User: The target is MutT from Bacillota, annotated as a DNA mismatch repair protein. What is its binding site like for this nanobody?

Target: MIINNKFIVNVEAAIYHKDKWLIIKRSELEEHAPGTYSLIGGKVEVIDKYENILEENLKREILEEVGIEVYNDIKYVQSRYFKIKDGTQVIDVIFLCKYKKGEPQPIDKGEVSSVHWMKLCDILENNKSPFYLKESLIEANKVKEGLRT

Starting nanobody, numbered sequentially along the chain: QVQLQESGGGLVQAGGSLRLSCAASGRTLSDYNMGWFRQAPGKEREFVAAISSSGSHTKYVDSVKGRFTISRDNSKNTVYLEMNSLKPEDTAVYYCGALDKFFKFRVRRQSYGYWGQGTQVTVSS

Predicted structure:
């Protein structure tokens, strides 16, 4: 057994506007979870800042994937631990983000095939929604509604 | 962990061609998106071309479109960069980089976690 204390950090955005959540459909060209519904997000990268590294990386991913802005009040929802195929350890952090402005659209159709504003109930009933997406949005909705910290 | 070794660099006259290879060991390349990057003296390592783990999607910097072709042969655990119509401004050390296919397919050098040692390409006028 190899003991390894190094982690890659991934961040994901649960973006809301009124009673709807911004959901992307992953391109069929994606090797991980092709054609499924997903949150916007990506791997944290080193940037020339000390503070709010996760939030800054998340805002970059949001702009790059769908071309929109969110308010700076980005709230922690939950974190998860998992290993990927080669044993790399990942901490995945989900944030609640409030839509601010811009027209959401796929910036790279090879990565994102479509973008949708969906009500939570429609996401939960949809067969394209993986279990972990449903769980993340249920928790994000609790944070949005003030039902938890 | 994946280990990468570039080869195929050298000196070539302007208008000439080279083929770079990036051989992988320790892991199968089918689990990685792959990129070629280059670094000229005094400059930052910059994106040249990238190919998804399945080979279904490729990206190129504008200055090499139509001249360079990235490809992969997962059975040989190798990625290639076919460089045609070479120009003096293509002179650089060329590096291959690997990005686990779990993460989004990106062209920024900061996304890539594993690198080779580089191979020198020199294009004389």
């Amino acid at each position: 057994m190899i003991i390894n204390n190094k982690f890659i950090v991934n961040v994901e955005a649960a973006i809301y506007h009124k009673d709807k959540w911004l959901i992307i459909k992953r391109s069929e060209l994606e090797e991980h979870a092709p054609g499924t519904y997903s949150l916007i997000g990506g791997k944290v990268e080193v940037i020339d800042k000390y503070e709010n590294i996760l939030e800054e990386n998340l805002k970059r991913e949001i702009l790059e994937e769908v071309g929109i802005e969110v308010y700076n009040d980005i709230k922690y929802v939950q974190s998860r631990y998992f290993k990927i195929k080669d044993g790399t350890q990942v901490i995945d952090v989900i944030f609640l983000c409030k839509y601010k402005k811009g027209e959401p659209q796929p910036i790279d159709k090879g990565e994102v095939s479509s973008v949708h504003w969906m009500k939570l109930c429609d996401i939960l009933e949809n067969n394209k929604s993986p279990f972990y997406l449903k769980e993340s949005l249920i928790e994000a909705n609790k944070v949005k509604e003030g039902l938890r910290t | 962990q994946v280990q990468l070794q570039e080869s195929g660099g050298g000196l070539v006259q302007a208008g000439g061609s080279l083929r770079l290879s990036c051989a992988a060991s320790g892991r199968t390349l089918s689990d990685y998106n792959m990129g070629w990057f280059r670094q000229a003296p005094g400059k930052e390592r910059e994106f040249v071309a990238a190919i998804s783990s399945s080979g279904s999607h490729t990206k190129y910097v504008d200055s090499v479109k139509g001249r360079f072709t990235i490809s992969r042969d997962n059975s040989k655990n190798t990625v290639y960069l076919e460089m045609n119509s070479l120009k003096p401004e293509d002179t650089a050390v060329y590096y291959c980089g690997a990005l686990d296919k779990f993460f989004k397919f990106r062209v920024r050098r900061q996304s890539y976690g594993y690198w080779g040692q580089g191979t020198q390409v020199t294009v004389s006028s």

Advisor: The site spans helices, strands and loops, with many acidic side chains, several basic ones and some hydrophobic ones. All structures and binding outcomes here are computed predictions, not measurements.

User: The binder's Asp31 forms a salt bridge with target Lys85. Is the mutant with tryptophan in place of Asp31 predicted to be the better binder?

Advisor: No, predicted comparable. Tryptophan rests against target Lys85 and Asp86, perhaps offsetting the lost charge pair. The starting nanobody remains the template, meaning the best design so far.

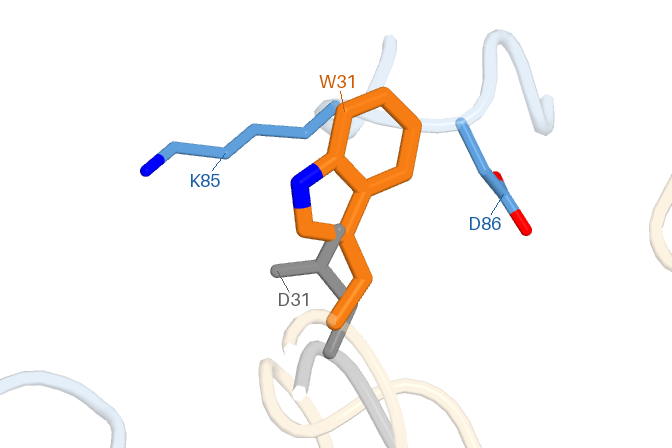
Tryptophan (orange) in place of Asp31 (gray), with target Lys85 and Asp86 (blue). Here and below, any dashes link polar atoms that lie close in one sampled model; the discussion ignores those that don't recur across predictions.

User: Binder Ser56 grazes target Leu29 and Glu31. With threonine in its place, does the nanobody attach better?

Advisor: No, it is expected to attach about as before. Threonine stays just as peripheral, so its extra methyl probably adds little.

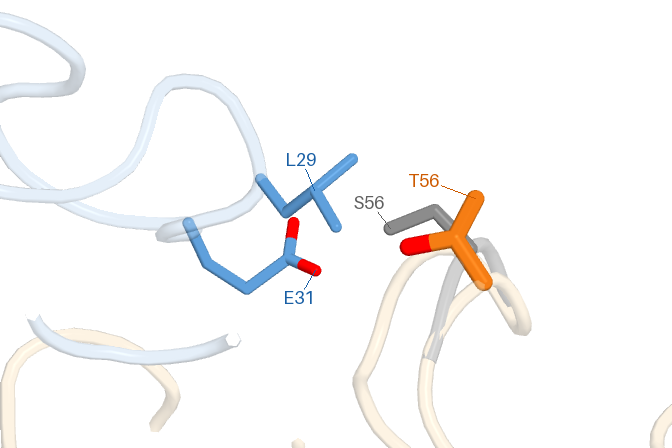
Threonine in place of Ser56, with target Leu29 and Glu31.

User: Binder Ser53 meets target Glu31, while Phe102 lies against target His32, Phe82 and Ile84. Is histidine in place of Ser53, with threonine in place of Phe102, deleterious?

Advisor: Yes, predicted deleterious. His53 still meets Glu31, but Thr102 reaches only Ile84, and binder Ser54 loses its hydrogen bond to Glu31. Lost aromatic packing is a plausible cause, though either mutation could contribute.

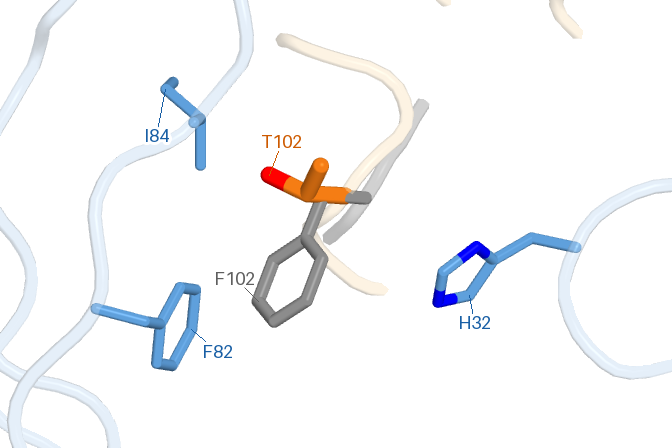
Threonine in place of Phe102, with target His32, Phe82 and Ile84.

User: Binder Arg27 hydrogen-bonds to the backbone of target Asp86, and Phe103 contacts target Ile8, Lys43 and Ile84. Is binding preserved with lysine in place of Arg27 and asparagine in place of Phe103?

Advisor: No, predicted binding is greatly reduced. The complex is too uncertain to assign contacts. Polar asparagine may suit that largely hydrophobic patch poorly, but the two effects cannot be separated.

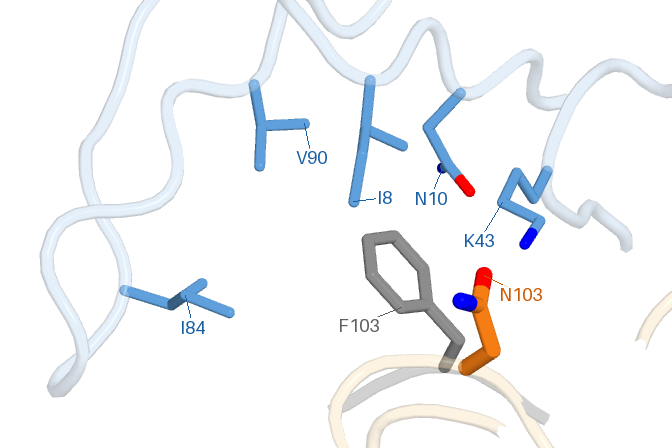
Asparagine in place of Phe103, with target Ile8, Lys43 and Ile84.

User: Binder Arg108 bridges to target Glu45, Glu61 and Glu64, alongside target Arg60. Does leucine in its place make a better binder?

Advisor: No, predicted far worse. Leucine only brushes Glu45, and all three salt bridges vanish. This acidic cluster apparently favors a positive partner despite the nearby Arg60.

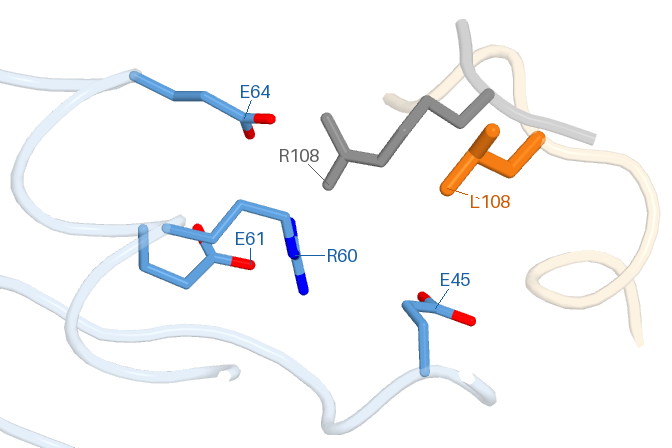
Leucine in place of Arg108, with target Glu45, Arg60, Glu61 and Glu64.

User: Return to binder Ser53, beside target Glu31, and Phe102, against target His32, Phe82 and Ile84. With histidine and valine in their respective places, does it attach better?

Advisor: No, it is modelled to attach less well. His53 skims target Glu30 and Glu31, and Val102 keeps only Ile84. Valine may be too short despite being hydrophobic, although the histidine, shared with the earlier mutant, could also be responsible.

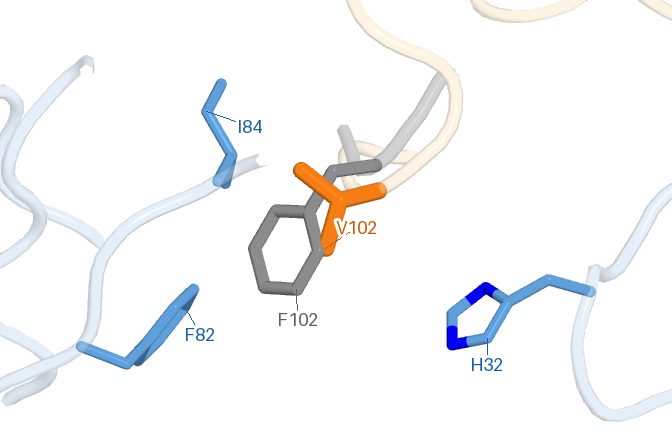
Valine in place of Phe102, with target His32, Phe82 and Ile84.

User: Is asparagine in place of binder Ser56, at the fringe of target Leu29 and Glu31, deleterious?

Advisor: No, it is predicted neutral. Like serine and threonine, asparagine hardly engages them, suggesting that small polar residues are interchangeable here.

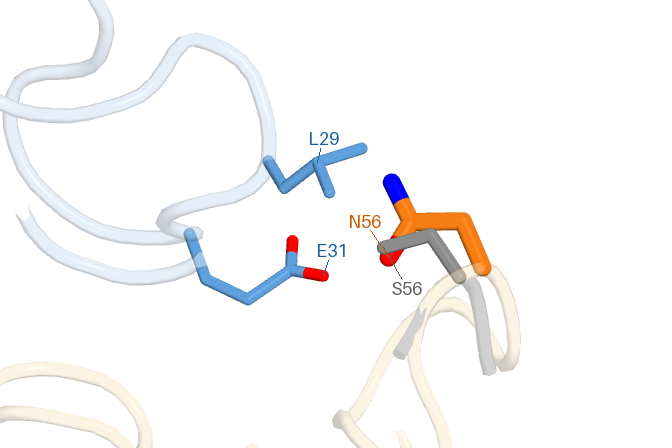
Asparagine in place of Ser56, with target Leu29 and Glu31.

User: Binder Ser111 hydrogen-bonds to target Glu45 and, through its backbone, to target Lys43. Is binding preserved with histidine in its place?

Advisor: No, computed binding falls sharply. Histidine keeps the backbone bond and leans on Lys43, but loses the Glu45 bond, while binder Arg108 stops packing against target Arg60. A small hydroxyl probably fits where a ring disturbs its neighbors.

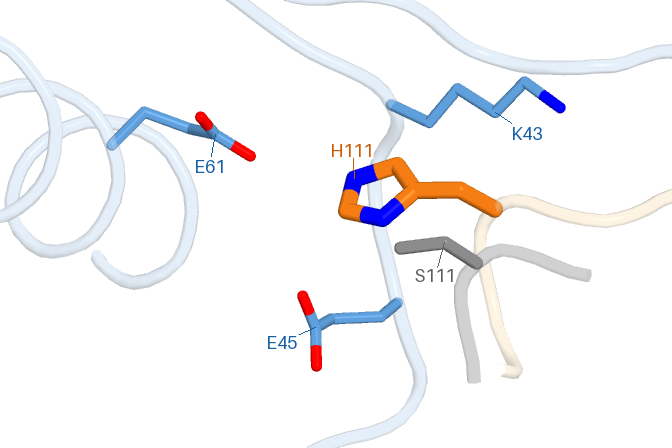
Histidine in place of Ser111, with target Lys43, Glu45 and Glu61.

User: Binder Lys101 rests on target Glu31. Is the mutant with tyrosine in its place the better binder?

Advisor: No, predicted comparable. Tyrosine keeps Glu31, adds target His32 and hydrogen-bonds to target Lys85. Losses elsewhere, including binder Lys59's salt bridge to target Glu111, may cancel those gains.

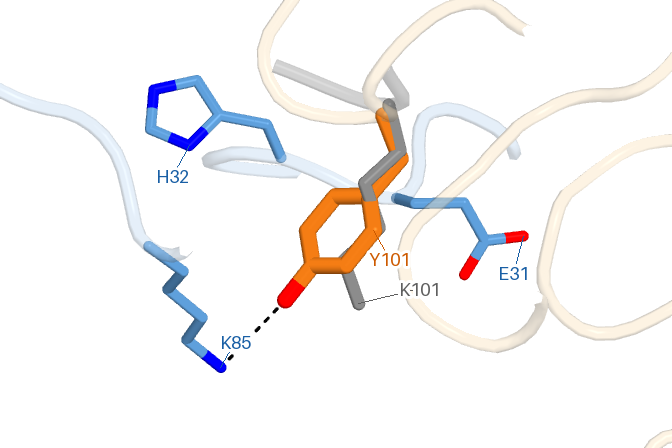
Tyrosine in place of Lys101, with target Glu31, His32 and Lys85.

User: Binder Arg27 lies against target Asp86 and bonds to its backbone. With histidine in its place, does the nanobody attach better?

Advisor: No, predicted attachment is about as before. Histidine keeps the packing without the hydrogen bond, so that bond seems dispensable.

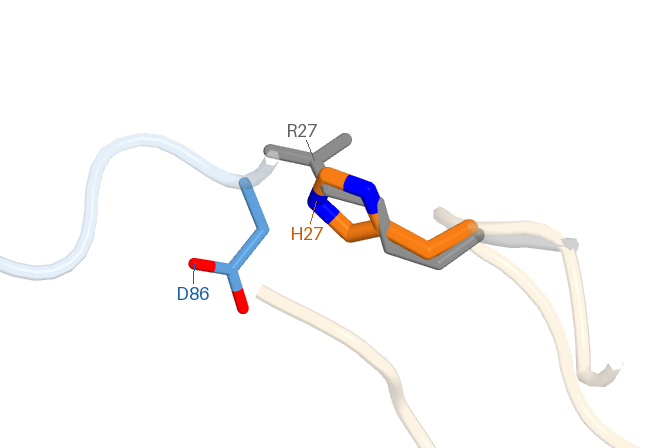
Histidine in place of Arg27, with target Asp86.

User: Binder His57, in CDR2, scarcely reaches target Asp108 and Gly110. Is arginine in its place deleterious?

Advisor: No, it is predicted to be highly advantageous. Arginine forms salt bridges with target Glu30 and Asp108, rests against Gly110 and hydrogen-bonds to its backbone. Its reach and charge likely suit these acidic loops, outweighing binder Lys59's lost bridge to target Glu111. This mutant becomes the template.

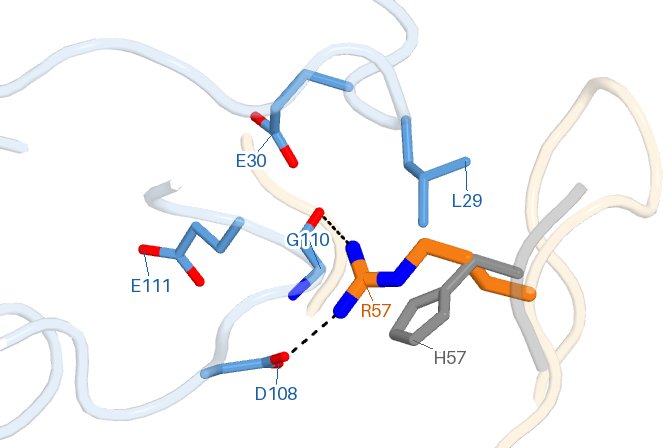
Arginine in place of His57, with target Glu30, Asp108 and Gly110.

User: Binder Ser53 now hydrogen-bonds to target Glu31, while Phe105 has no stable partner. Is binding preserved with glycine in place of Ser53 and leucine in place of Phe105?

Advisor: Yes, essentially preserved in the prediction. Gly53 bonds to Glu31 through its backbone, and Leu105 grazes target Glu111. Binder Lys101 gains a salt bridge to Glu31, while binder Arg57 and Arg106 each lose one, so the changes may balance. Neither mutation is kept.

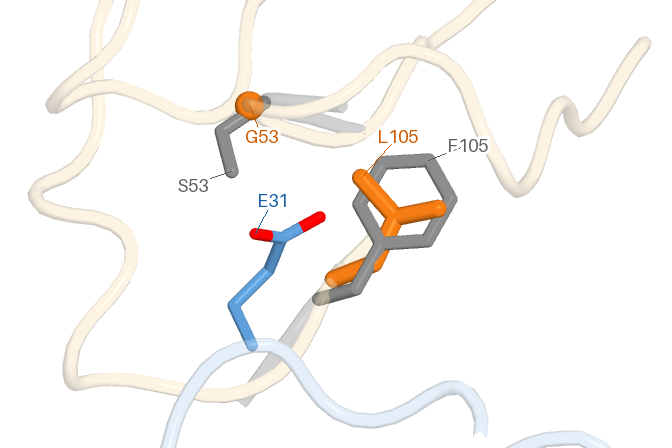
Glycine in place of Ser53 and leucine in place of Phe105, with target Glu31.

User: Binder Gly113 has no lasting target contact. Does aspartate in its place, with glycine in place of Ser53 beside target Glu31, make a better binder?

Advisor: Yes, predicted better. Asp113 forms a salt bridge with target Lys43, Gly53 only brushes Glu31, and binder Lys101 again bridges to Glu31. The added charge pairs plausibly help, although neither mutation is tested alone. Both join Arg57 in the template.

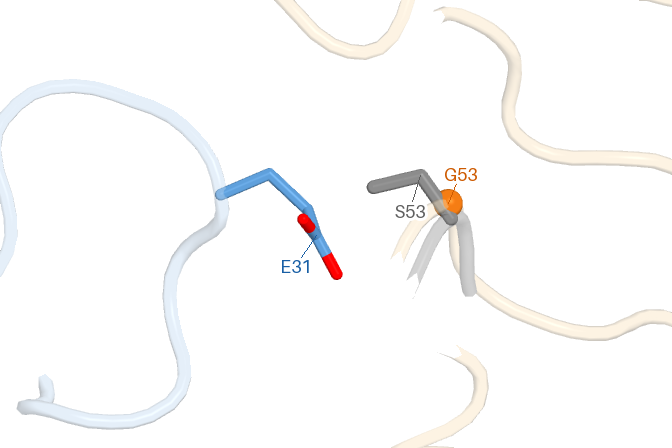
Glycine in place of Ser53, with target Glu31.

User: Binder Asp100 touches target Ile84 near the like-charged Asp86, and Arg106 bridges to target Glu61, Glu64, Glu65 and Glu111. With lysine in place of each, does it attach better?

Advisor: No, it is expected to attach less well. Lys100 pairs with Asp86 and contacts target Ile8 and Thr88, but binder Tyr32 loses its hydrogen bond to Asp86. Lys106 loses Glu65. Arginine's broad charged group may serve four glutamates better, though either mutation could carry the cost.

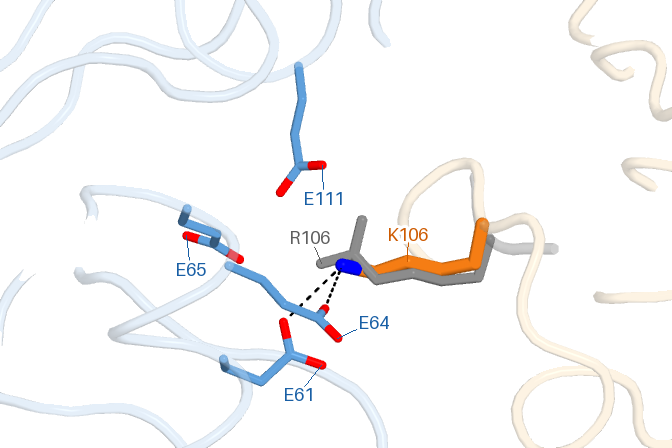
Lysine in place of Arg106, with target Glu61, Glu64, Glu65 and Glu111.

User: Binder Asp31 pairs with target Lys85, and Ser54 hydrogen-bonds to target Glu31. Is tyrosine in place of Asp31, with histidine in place of Ser54, deleterious?

Advisor: Yes, predicted deleterious. Tyr31 trades the salt bridge for packing against target Lys85 and Asp86, while His54 keeps the hydrogen bonds. Tryptophan made the same trade harmlessly in an earlier template, so the contacts do not clearly explain this decline.

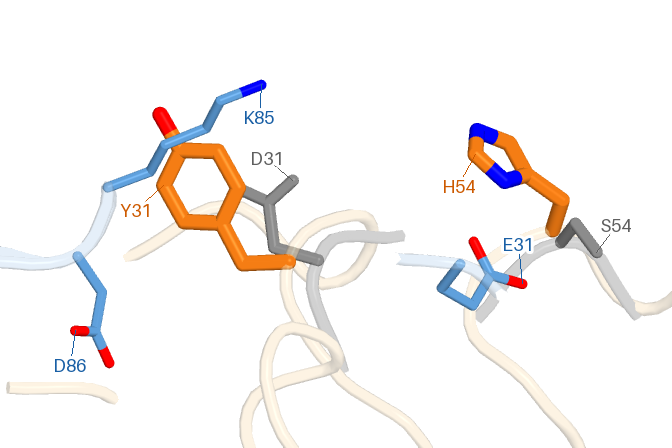
Tyrosine in place of Asp31 and histidine in place of Ser54, with target Glu31, Lys85 and Asp86.

User: Binder Phe102 covers target His32, Phe82 and Ile84, and Phe103 covers target Ile8, Lys43 and Ile84. Is binding preserved with leucine in place of Phe102 and tyrosine in place of Phe103?

Advisor: No, modelled binding is much reduced. Leu102 loses Phe82, while Tyr103 keeps all three partners. The missing ring contact, a hydroxyl in hydrophobic surroundings, or both could be responsible.

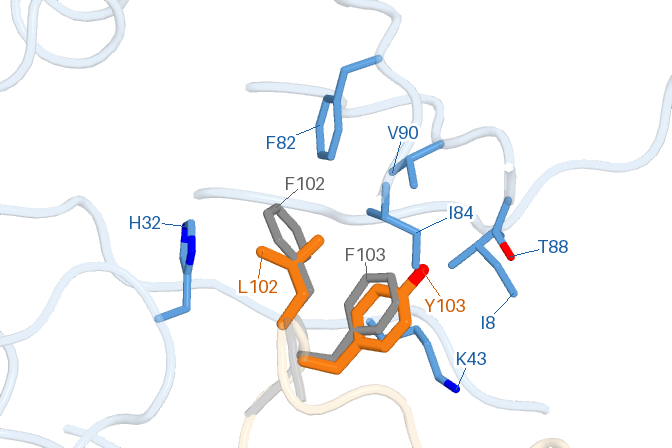
Leucine in place of Phe102 and tyrosine in place of Phe103, with target Ile8, His32, Lys43, Phe82 and Ile84.

User: Take binder Ser54, bonded to target Glu31, and Phe103, on that same patch. Do histidine in place of Ser54 and serine in place of Phe103 make a better binder?

Advisor: No, predicted far worse. His54 keeps its bonds, but Ser103 touches only target Lys43, and binder Asp31 and Tyr32 lose their links to target Lys85 and Asp86. Uncovering the target's two isoleucines probably matters, though the histidine may contribute.

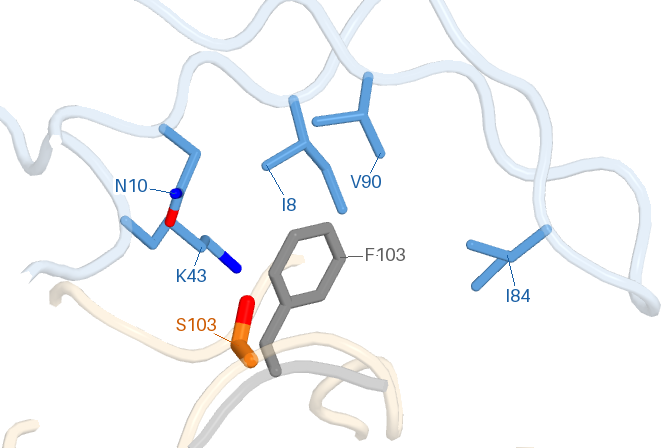
Serine in place of Phe103, with target Ile8, Lys43 and Ile84.

User: Which design is best overall?

Advisor: The template with arginine in place of His57, glycine in place of Ser53 and aspartate in place of Gly113. It is predicted to bind far better than the start, with a confidently modelled interface.

Final nanobody: QVQLQESGGGLVQAGGSLRLSCAASGRTLSDYNMGWFRQAPGKEREFVAAISGSGSRTKYVDSVKGRFTISRDNSKNTVYLEMNSLKPEDTAVYYCGALDKFFKFRVRRQSYDYWGQGTQVTVSS

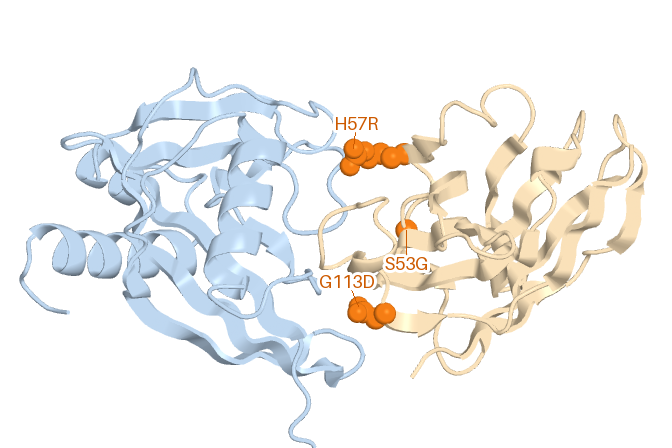
The final complex, with the target pale blue, the binder pale orange and the changed side chains as orange spheres.

User: What does this target want from a binder?

Advisor: The predictions favor long, positive side chains facing its acidic patches: binder Arg57 at target Glu30 and Asp108, and binder Arg106 and Arg108 at the glutamates around target Glu64. In CDR3 they also favor phenylalanines at 102 and 103 over the patch around target Ile84, and a small hydroxyl at 111 for target Glu45. Binder Asp113, facing target Lys43, is favored together with Gly53.

Binder positions 27, 31, 56 and 101 tolerate the single mutations tried, without predicted gain. The predictions argue against removing Arg108's charge or putting a bulky ring at 111. They also discourage replacing either phenylalanine or Arg106, even conservatively, although that evidence comes only from paired mutations.